# A nanobody against a helical face of tubulin-specific chaperone A

A helical surface that mixes leucines with long, charged side chains sets a binder two competing tasks: it must cover the nonpolar atoms, and it must leave the polar ones either in water or paired with a partner. This site on tubulin-specific chaperone A from Trichonephila is such a surface, and the binder is a nanobody (VHH). Binding has not been measured, and all structures and outcomes are computational predictions.

Target sequence, which may be one domain of the protein: MDAETAKALRGRTKAALTRTKNFIEKDDQIFNKNDISNKLEKLELIYTEFDQADAALPLESSEMEEFEAKYYETKAKLQNILENLSVRTNVYNNSSDVFENISNVKSSNFTLPKINIECFSGDYKD

Starting nanobody: EVQLLESGGGEVQPGGSLRLSCAASGFSIDFYLMSWYRQAPGKQREWVSTITVFDLTLYAESVKGRFTISRDNAKNTLYLQMSSLRAEDTAVYYCAAQSLRNRFSDYRDEDAYDYWGQGTLVTVKP

Predicted complex (target, then binder):
Amino acid sequence: MDAETAKALRGRTKAALTRTKNFIEKDDQIFNKNDISNKLEKLELIYTEFDQADAALPLESSEMEEFEAKYYETKAKLQNILENLSVRTNVYNNSSDVFENISNVKSSNFTLPKINIECFSGDYKD
Amino acid sequence: EVQLLESGGGEVQPGGSLRLSCAASGFSIDFYLMSWYRQAPGKQREWVSTITVFDLTLYAESVKGRFTISRDNAKNTLYLQMSSLRAEDTAVYYCAAQSLRNRFSDYRDEDAYDYWGQGTLVTVKP
């Protein structure tokens, strides 16, 4: 990959990550389970293309540290939203004892977004 | 039952224009790197153009400024607008799709493509 193409690809992937973050942070945003799943899949493509492009550029011009910080923050927020949508669906469909099941499944849902635990399990598909 | 189906080929005079279409079924092109290839009689198949997942467009030097790749994700269709056609553009044109999940961006590597169409013939008369 030549440097001109790598710079263009890096710029496009940075813009795509910013658009994903802005989508999450927009006031009155309505979240749909399938849309969040698709954005998580797209987020992995963003990372893959950024990594390839950044690696093709001089090390002193690398932007990976800043990009990775934003990527993991965005991923954790999307995973938390997806988890919350799954819990609400299950809770709504079950008639009794709903609150007990929430506490057993959703330790991450009772704290501010945890970037960390589920990402380190290495499963990005859900 | 993944399928890519090219259309819009035909005969054209030198300097003429054609628009090729590639309708995809069985997958969403929004998650794929999409390319056009062509094969002239007696020659190896060659890369023509790529549109990345995040809409970076890339062209072979021989077609730059004359061809435009685009896509419509709502119609699940890839396009190639060809203008200022020359005799050397006579070929069978193929669309191809590559998943970037767990792989490097290898847009010029024919072997990296997961799906191929059957092709559409473009003939530029002498």

Numbering is sequential along each chain. Every substitution is in the binder, and each mutant is made from and compared with the running best, initially the starting design.

## The aromatic residues and their neighbours

The mutant combining F31->Q and F54->T is expected to hurt binding severely. Binder F31, in CDR1, lies against target N38, E41, K42 and L45, while F54, in CDR2, covers target A16, K42, L45, I46 and E49. With polar side chains replacing both rings, the nanobody cannot be placed reliably, plausibly because too much nonpolar contact is gone.

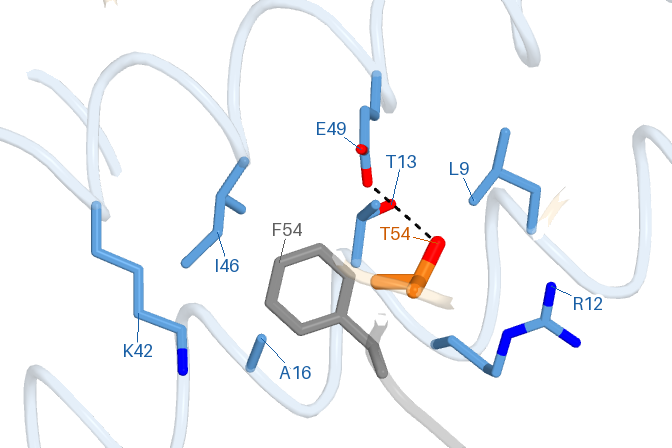
F54->T is shown near target R12, K42, I46 and E49, with the old side chain gray, the new one orange and the target's residues blue. Each close-up shows one of several predicted models, with close polar atoms joined by dashes; the text goes by what most predictions agree on, which may be fewer bonds.

D55->W with F104->N is also predicted to hurt badly. Binder D55, in CDR2, only grazes target R12, as F104, in CDR3, does target Q52, yet the mutant has no dependable bound position. Such light contacts do not explain the loss.

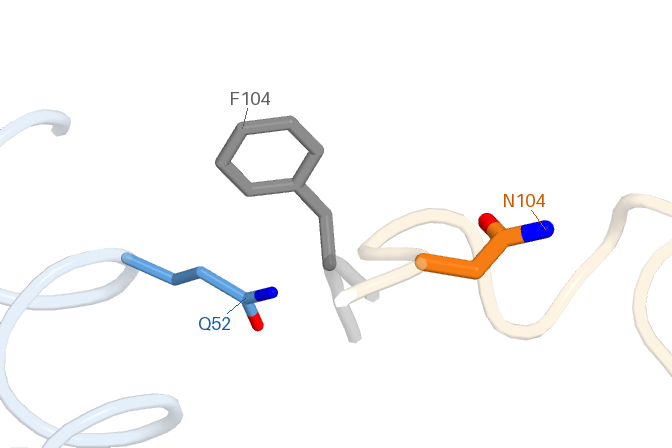
F104->N appears beside target Q52.

For S105->P, the prediction is that it hurts, though less drastically. The backbone of binder S105 forms a hydrogen bond with target Q52. Proline lacks an amide hydrogen and restricts the backbone, so it may distort CDR3, but the mutant's placement is too uncertain to tell.

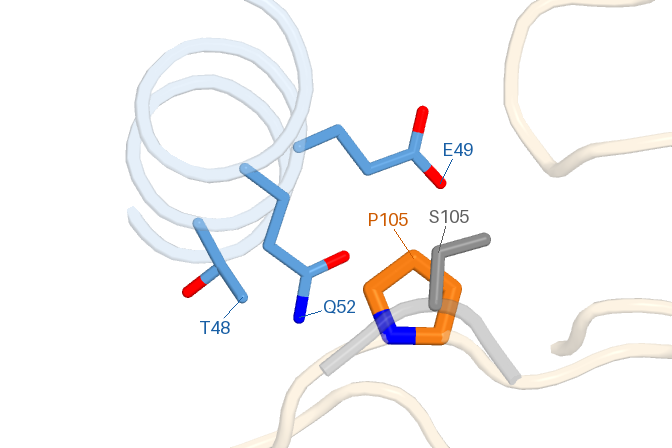
S105->P is laid onto the earlier design's pose, near target T48, E49 and Q52.

On its own, F31->Q is expected to hurt greatly. The ring's contacts around target K42 and L45 give way to an ill-defined complex, probably because glutamine cannot replace a flat nonpolar face. This could account for the first mutant's result, so the effect of F54->T remains unknown.

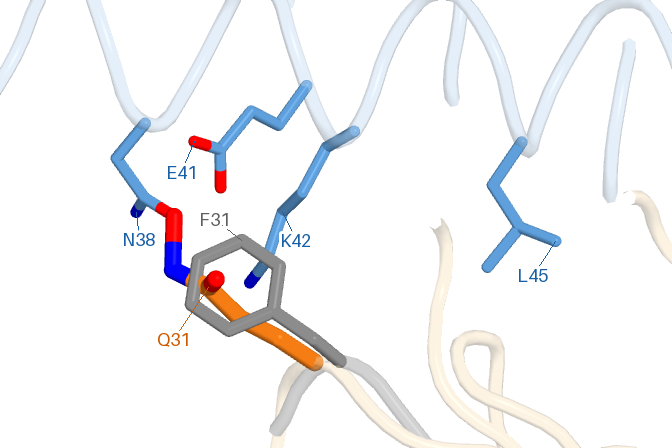
F31->Q is drawn with target N38, E41, K42 and L45.

## CDR3 and the flanking loops

Together, Q98->A and D111->G are expected to make little difference, and are not kept. Neither CDR3 position touches the target consistently, before or after. The backbone hydrogen bond from binder S105 to target Q52 disappears, suggesting that it is dispensable.

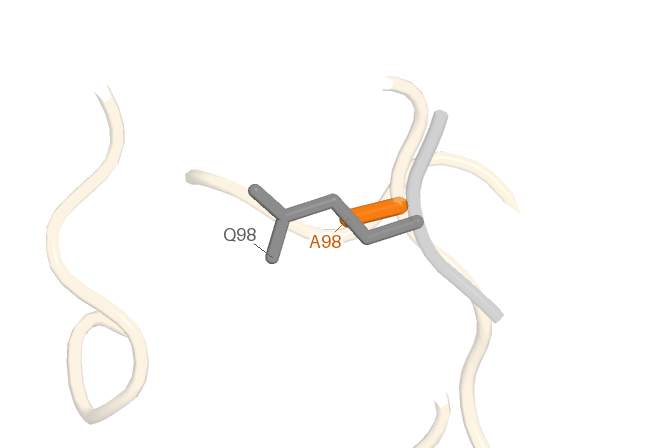
Q98->A is shown, with no target residue close enough to draw.

Pairing D30->R with L100->I is expected to hurt a great deal. Binder D30, in CDR1, makes a salt bridge and a backbone hydrogen bond with target K42, and binder L100, in CDR3, rests against target E49. No clear arrangement emerges for the mutant. Turning an attraction to lysine into a repulsion is a likely cause, although isoleucine's different branching may contribute.

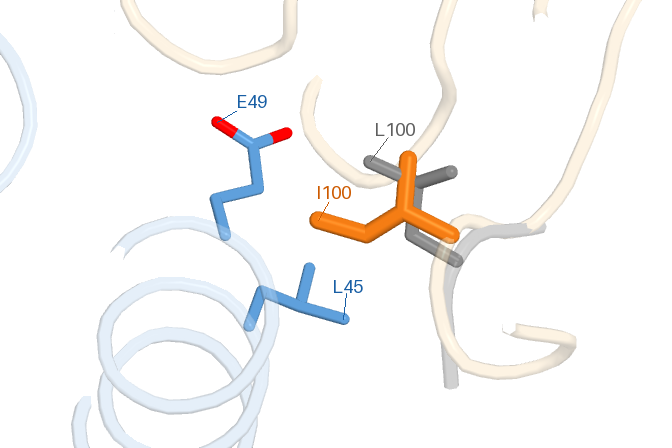
L100->I is superimposed on the earlier design's pose, beside target L45 and E49.

D55->G and Y107->L, made together, hurt heavily in the prediction. Binder D55 and Y107 merely brush target R12 and T5, respectively, but the mutant's position is unresolved. Glycine could loosen CDR2, although the pair does not separate that effect from the loss of tyrosine.

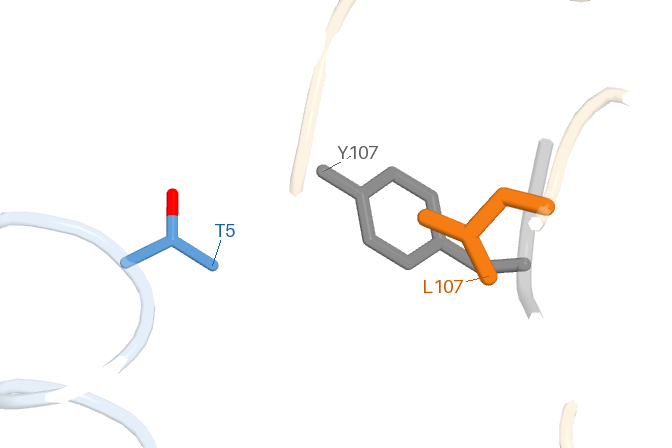
Y107->L is laid onto the earlier design's pose, next to target T5.

## The patches around target L45 and L9

F31->Y plus V53->A is predicted to hurt sharply. Both original residues touch target K42 and L45, and the mutant finds no convincing fit. The added hydroxyl may be hard to accommodate, or alanine may leave a gap.

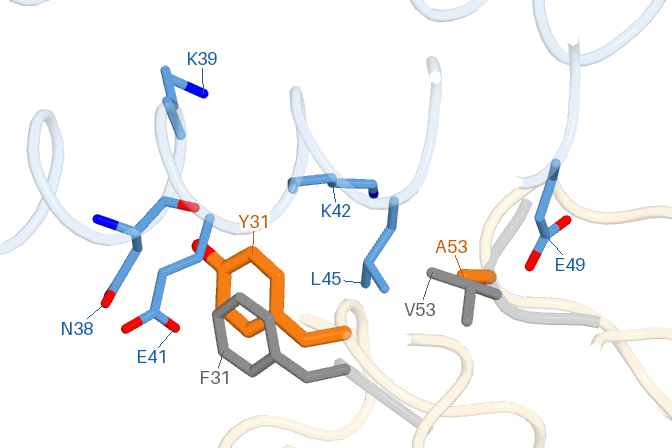
F31->Y and V53->A are shown with target residues including N38, K42, L45 and E49.

Y107->L alone is expected to hurt severely, so the earlier loss need not involve D55->G. Again the complex is poorly defined. The tyrosine's faint contact with target T5 does not explain this, and the residue may instead support the conformation of CDR3.

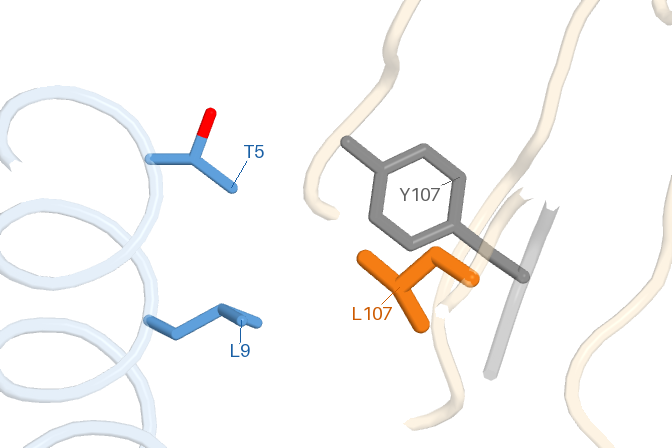
Y107->L is shown with target T5 and L9.

Combining V53->W and L56->F, both in CDR2, is expected to hurt badly. Binder V53 meets target K42 and L45, and binder L56 meets target A8, L9 and R12. The mutant cannot be positioned with confidence, perhaps because one or both rings are too bulky.

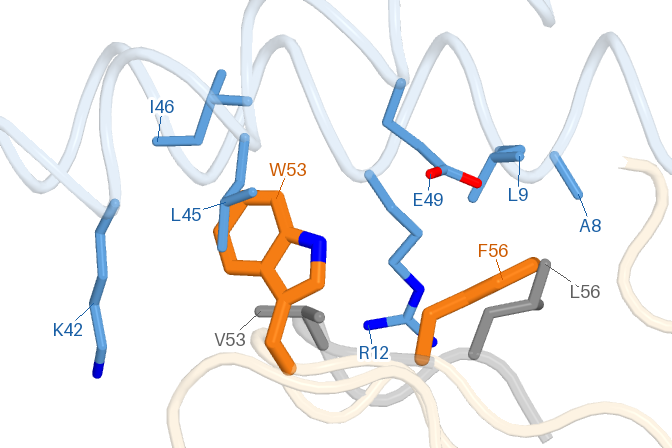
V53->W and L56->F appear among target residues including L9, R12, K42 and L45.

## CDR3 and target Q52

L33->V with S105->N is expected to help, and this mutant becomes the running best. Binder position 33, in CDR1, makes no lasting target contact with either side chain. Where serine offers a backbone hydrogen bond, binder N105 both hydrogen-bonds to target Q52 and lies against it, a natural pairing for amides. Binder Y107 also gains contact with target L9 and a hydrogen bond to target E49. CDR3 seems better seated, though either substitution could be responsible.

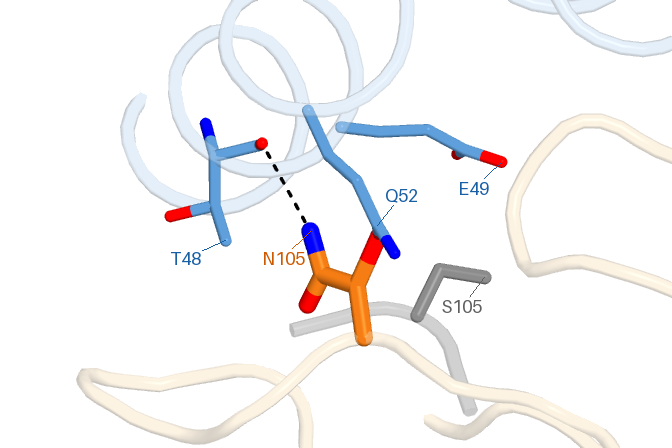
S105->N is drawn with target T48, E49 and Q52.

Q98->L is predicted to help as well, and is carried forward. Neither side chain engages the target steadily, so the effect is presumably indirect, perhaps through loop shape. Binder F104 now settles against target Q52 and forms a backbone hydrogen bond with it, while binder N105 loses its packing there.

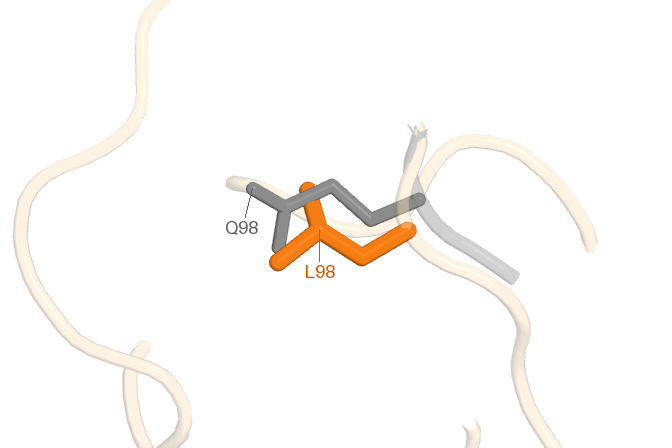
Q98->L is shown without target residues, none being near enough.

## CDR2 between target R12 and E49

F54->V together with L56->V is expected to help, giving a new running best. Binder F54 reaches toward target A16, K42, L45 and I46, whereas V54 lies against target R12 and T13. Binder V56 keeps target A8 and L9 and adds R12. The backbones of binder V53 and V54 now hydrogen-bond to target E49, and binder L100 reaches target T48, although binder F104 loses its bond to target Q52. Smaller side chains may let the CDR2 backbone approach the glutamate.

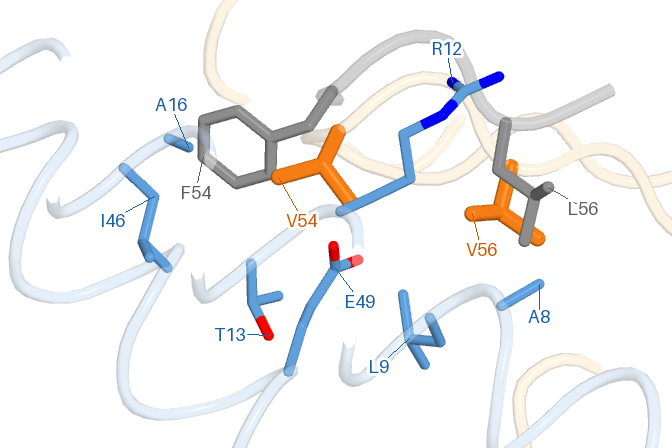
F54->V and L56->V are shown with target residues including L9, R12, T13 and E49.

With T52->A, predicted binding is essentially unchanged, and threonine stays. Binder T52 touches target L9 and hydrogen-bonds to target E49, while alanine hardly reaches either. The bond may matter little because the glutamate has other partners.

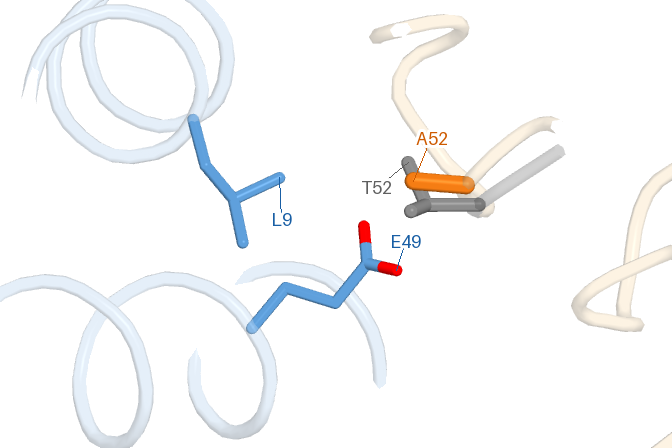
T52->A appears beside target L9 and E49.

V53->I and V56->L, the latter a return to the starting leucine, are jointly expected to help, and both are kept. Binder position 53 retains target K42, L45 and E49, including the backbone hydrogen bond, and position 56 retains target A8, L9 and R12. The unchanged partners do not explain the gain, though slightly larger aliphatic groups may fill the space better.

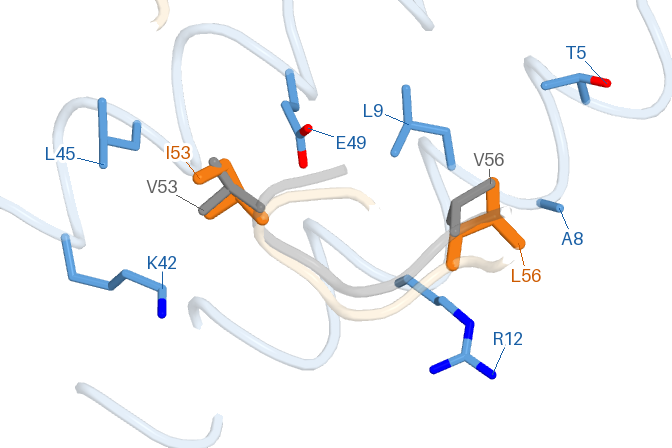
V53->I and V56->L are drawn with target residues including L9, R12, L45 and E49.

V54->F, which restores the starting residue, is expected to hurt greatly. The side chain leaves target R12 and T13 for A16, K42 and I46, and the backbone bonds from binder positions 53 and 54 to target E49 vanish. This supports the idea that phenylalanine holds CDR2 away from the glutamate.

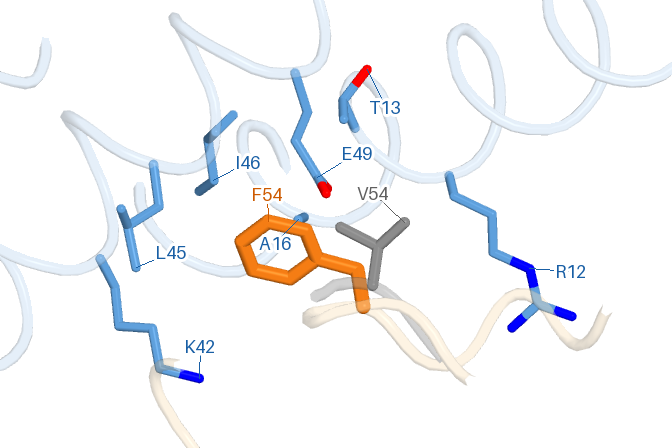
V54->F is shown with the old binder laid onto the new pose, near target R12, A16, K42, I46 and E49.

V54->D is predicted to hurt severely. Aspartate still touches target R12 and T13, but loses the backbone bond and brings negative charge beside target E49. That repulsion probably outweighs any attraction to the arginine.

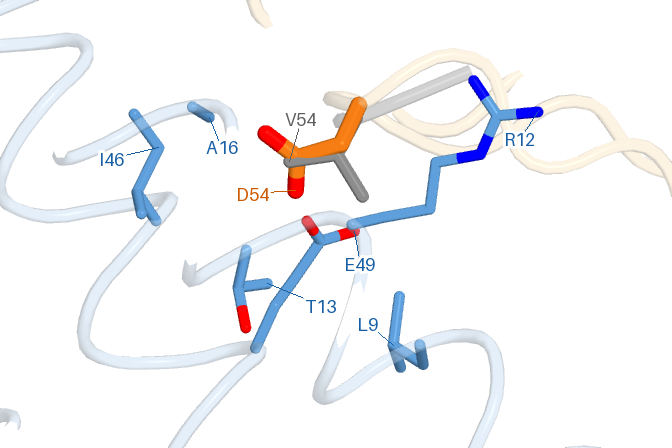
V54->D is shown among target residues including R12, T13 and E49.

## The interface as a whole

The overall best design carries L33->V, V53->I, F54->V, Q98->L and S105->N. It is predicted to bind far better than the start, with a confidently modelled interface.

Final sequence: EVQLLESGGGEVQPGGSLRLSCAASGFSIDFYVMSWYRQAPGKQREWVSTITIVDLTLYAESVKGRFTISRDNAKNTLYLQMSSLRAEDTAVYYCAALSLRNRFNDYRDEDAYDYWGQGTLVTVKP

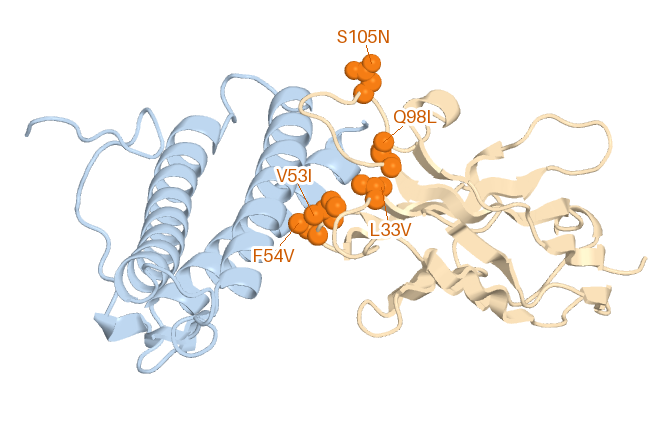
The whole final complex is shown with the target pale blue, the binder pale orange and side chains that differ from the start as orange spheres.

The predictions favor a binder that covers target L9 and L45 while giving target E49 hydrogen-bond partners. In CDR1, that means phenylalanine at 31 and probably an acid at 30, facing target K42. In CDR2, it means medium-sized aliphatic residues at 53 and 56 and a small, uncharged valine at 54, with the backbone reaching target E49, while position 52 tolerates alanine. In CDR3, the predictions favor tyrosine at 107 and leucine at 98, with L100 against target T48 and E49 and F104 against target Q52. They disfavor phenylalanine or aspartate at 54, glutamine at 31, proline at 105 and leucine at 107. Arginine at 30 and large rings at 53 and 56 also look unfavorable, though only on the evidence of paired substitutions.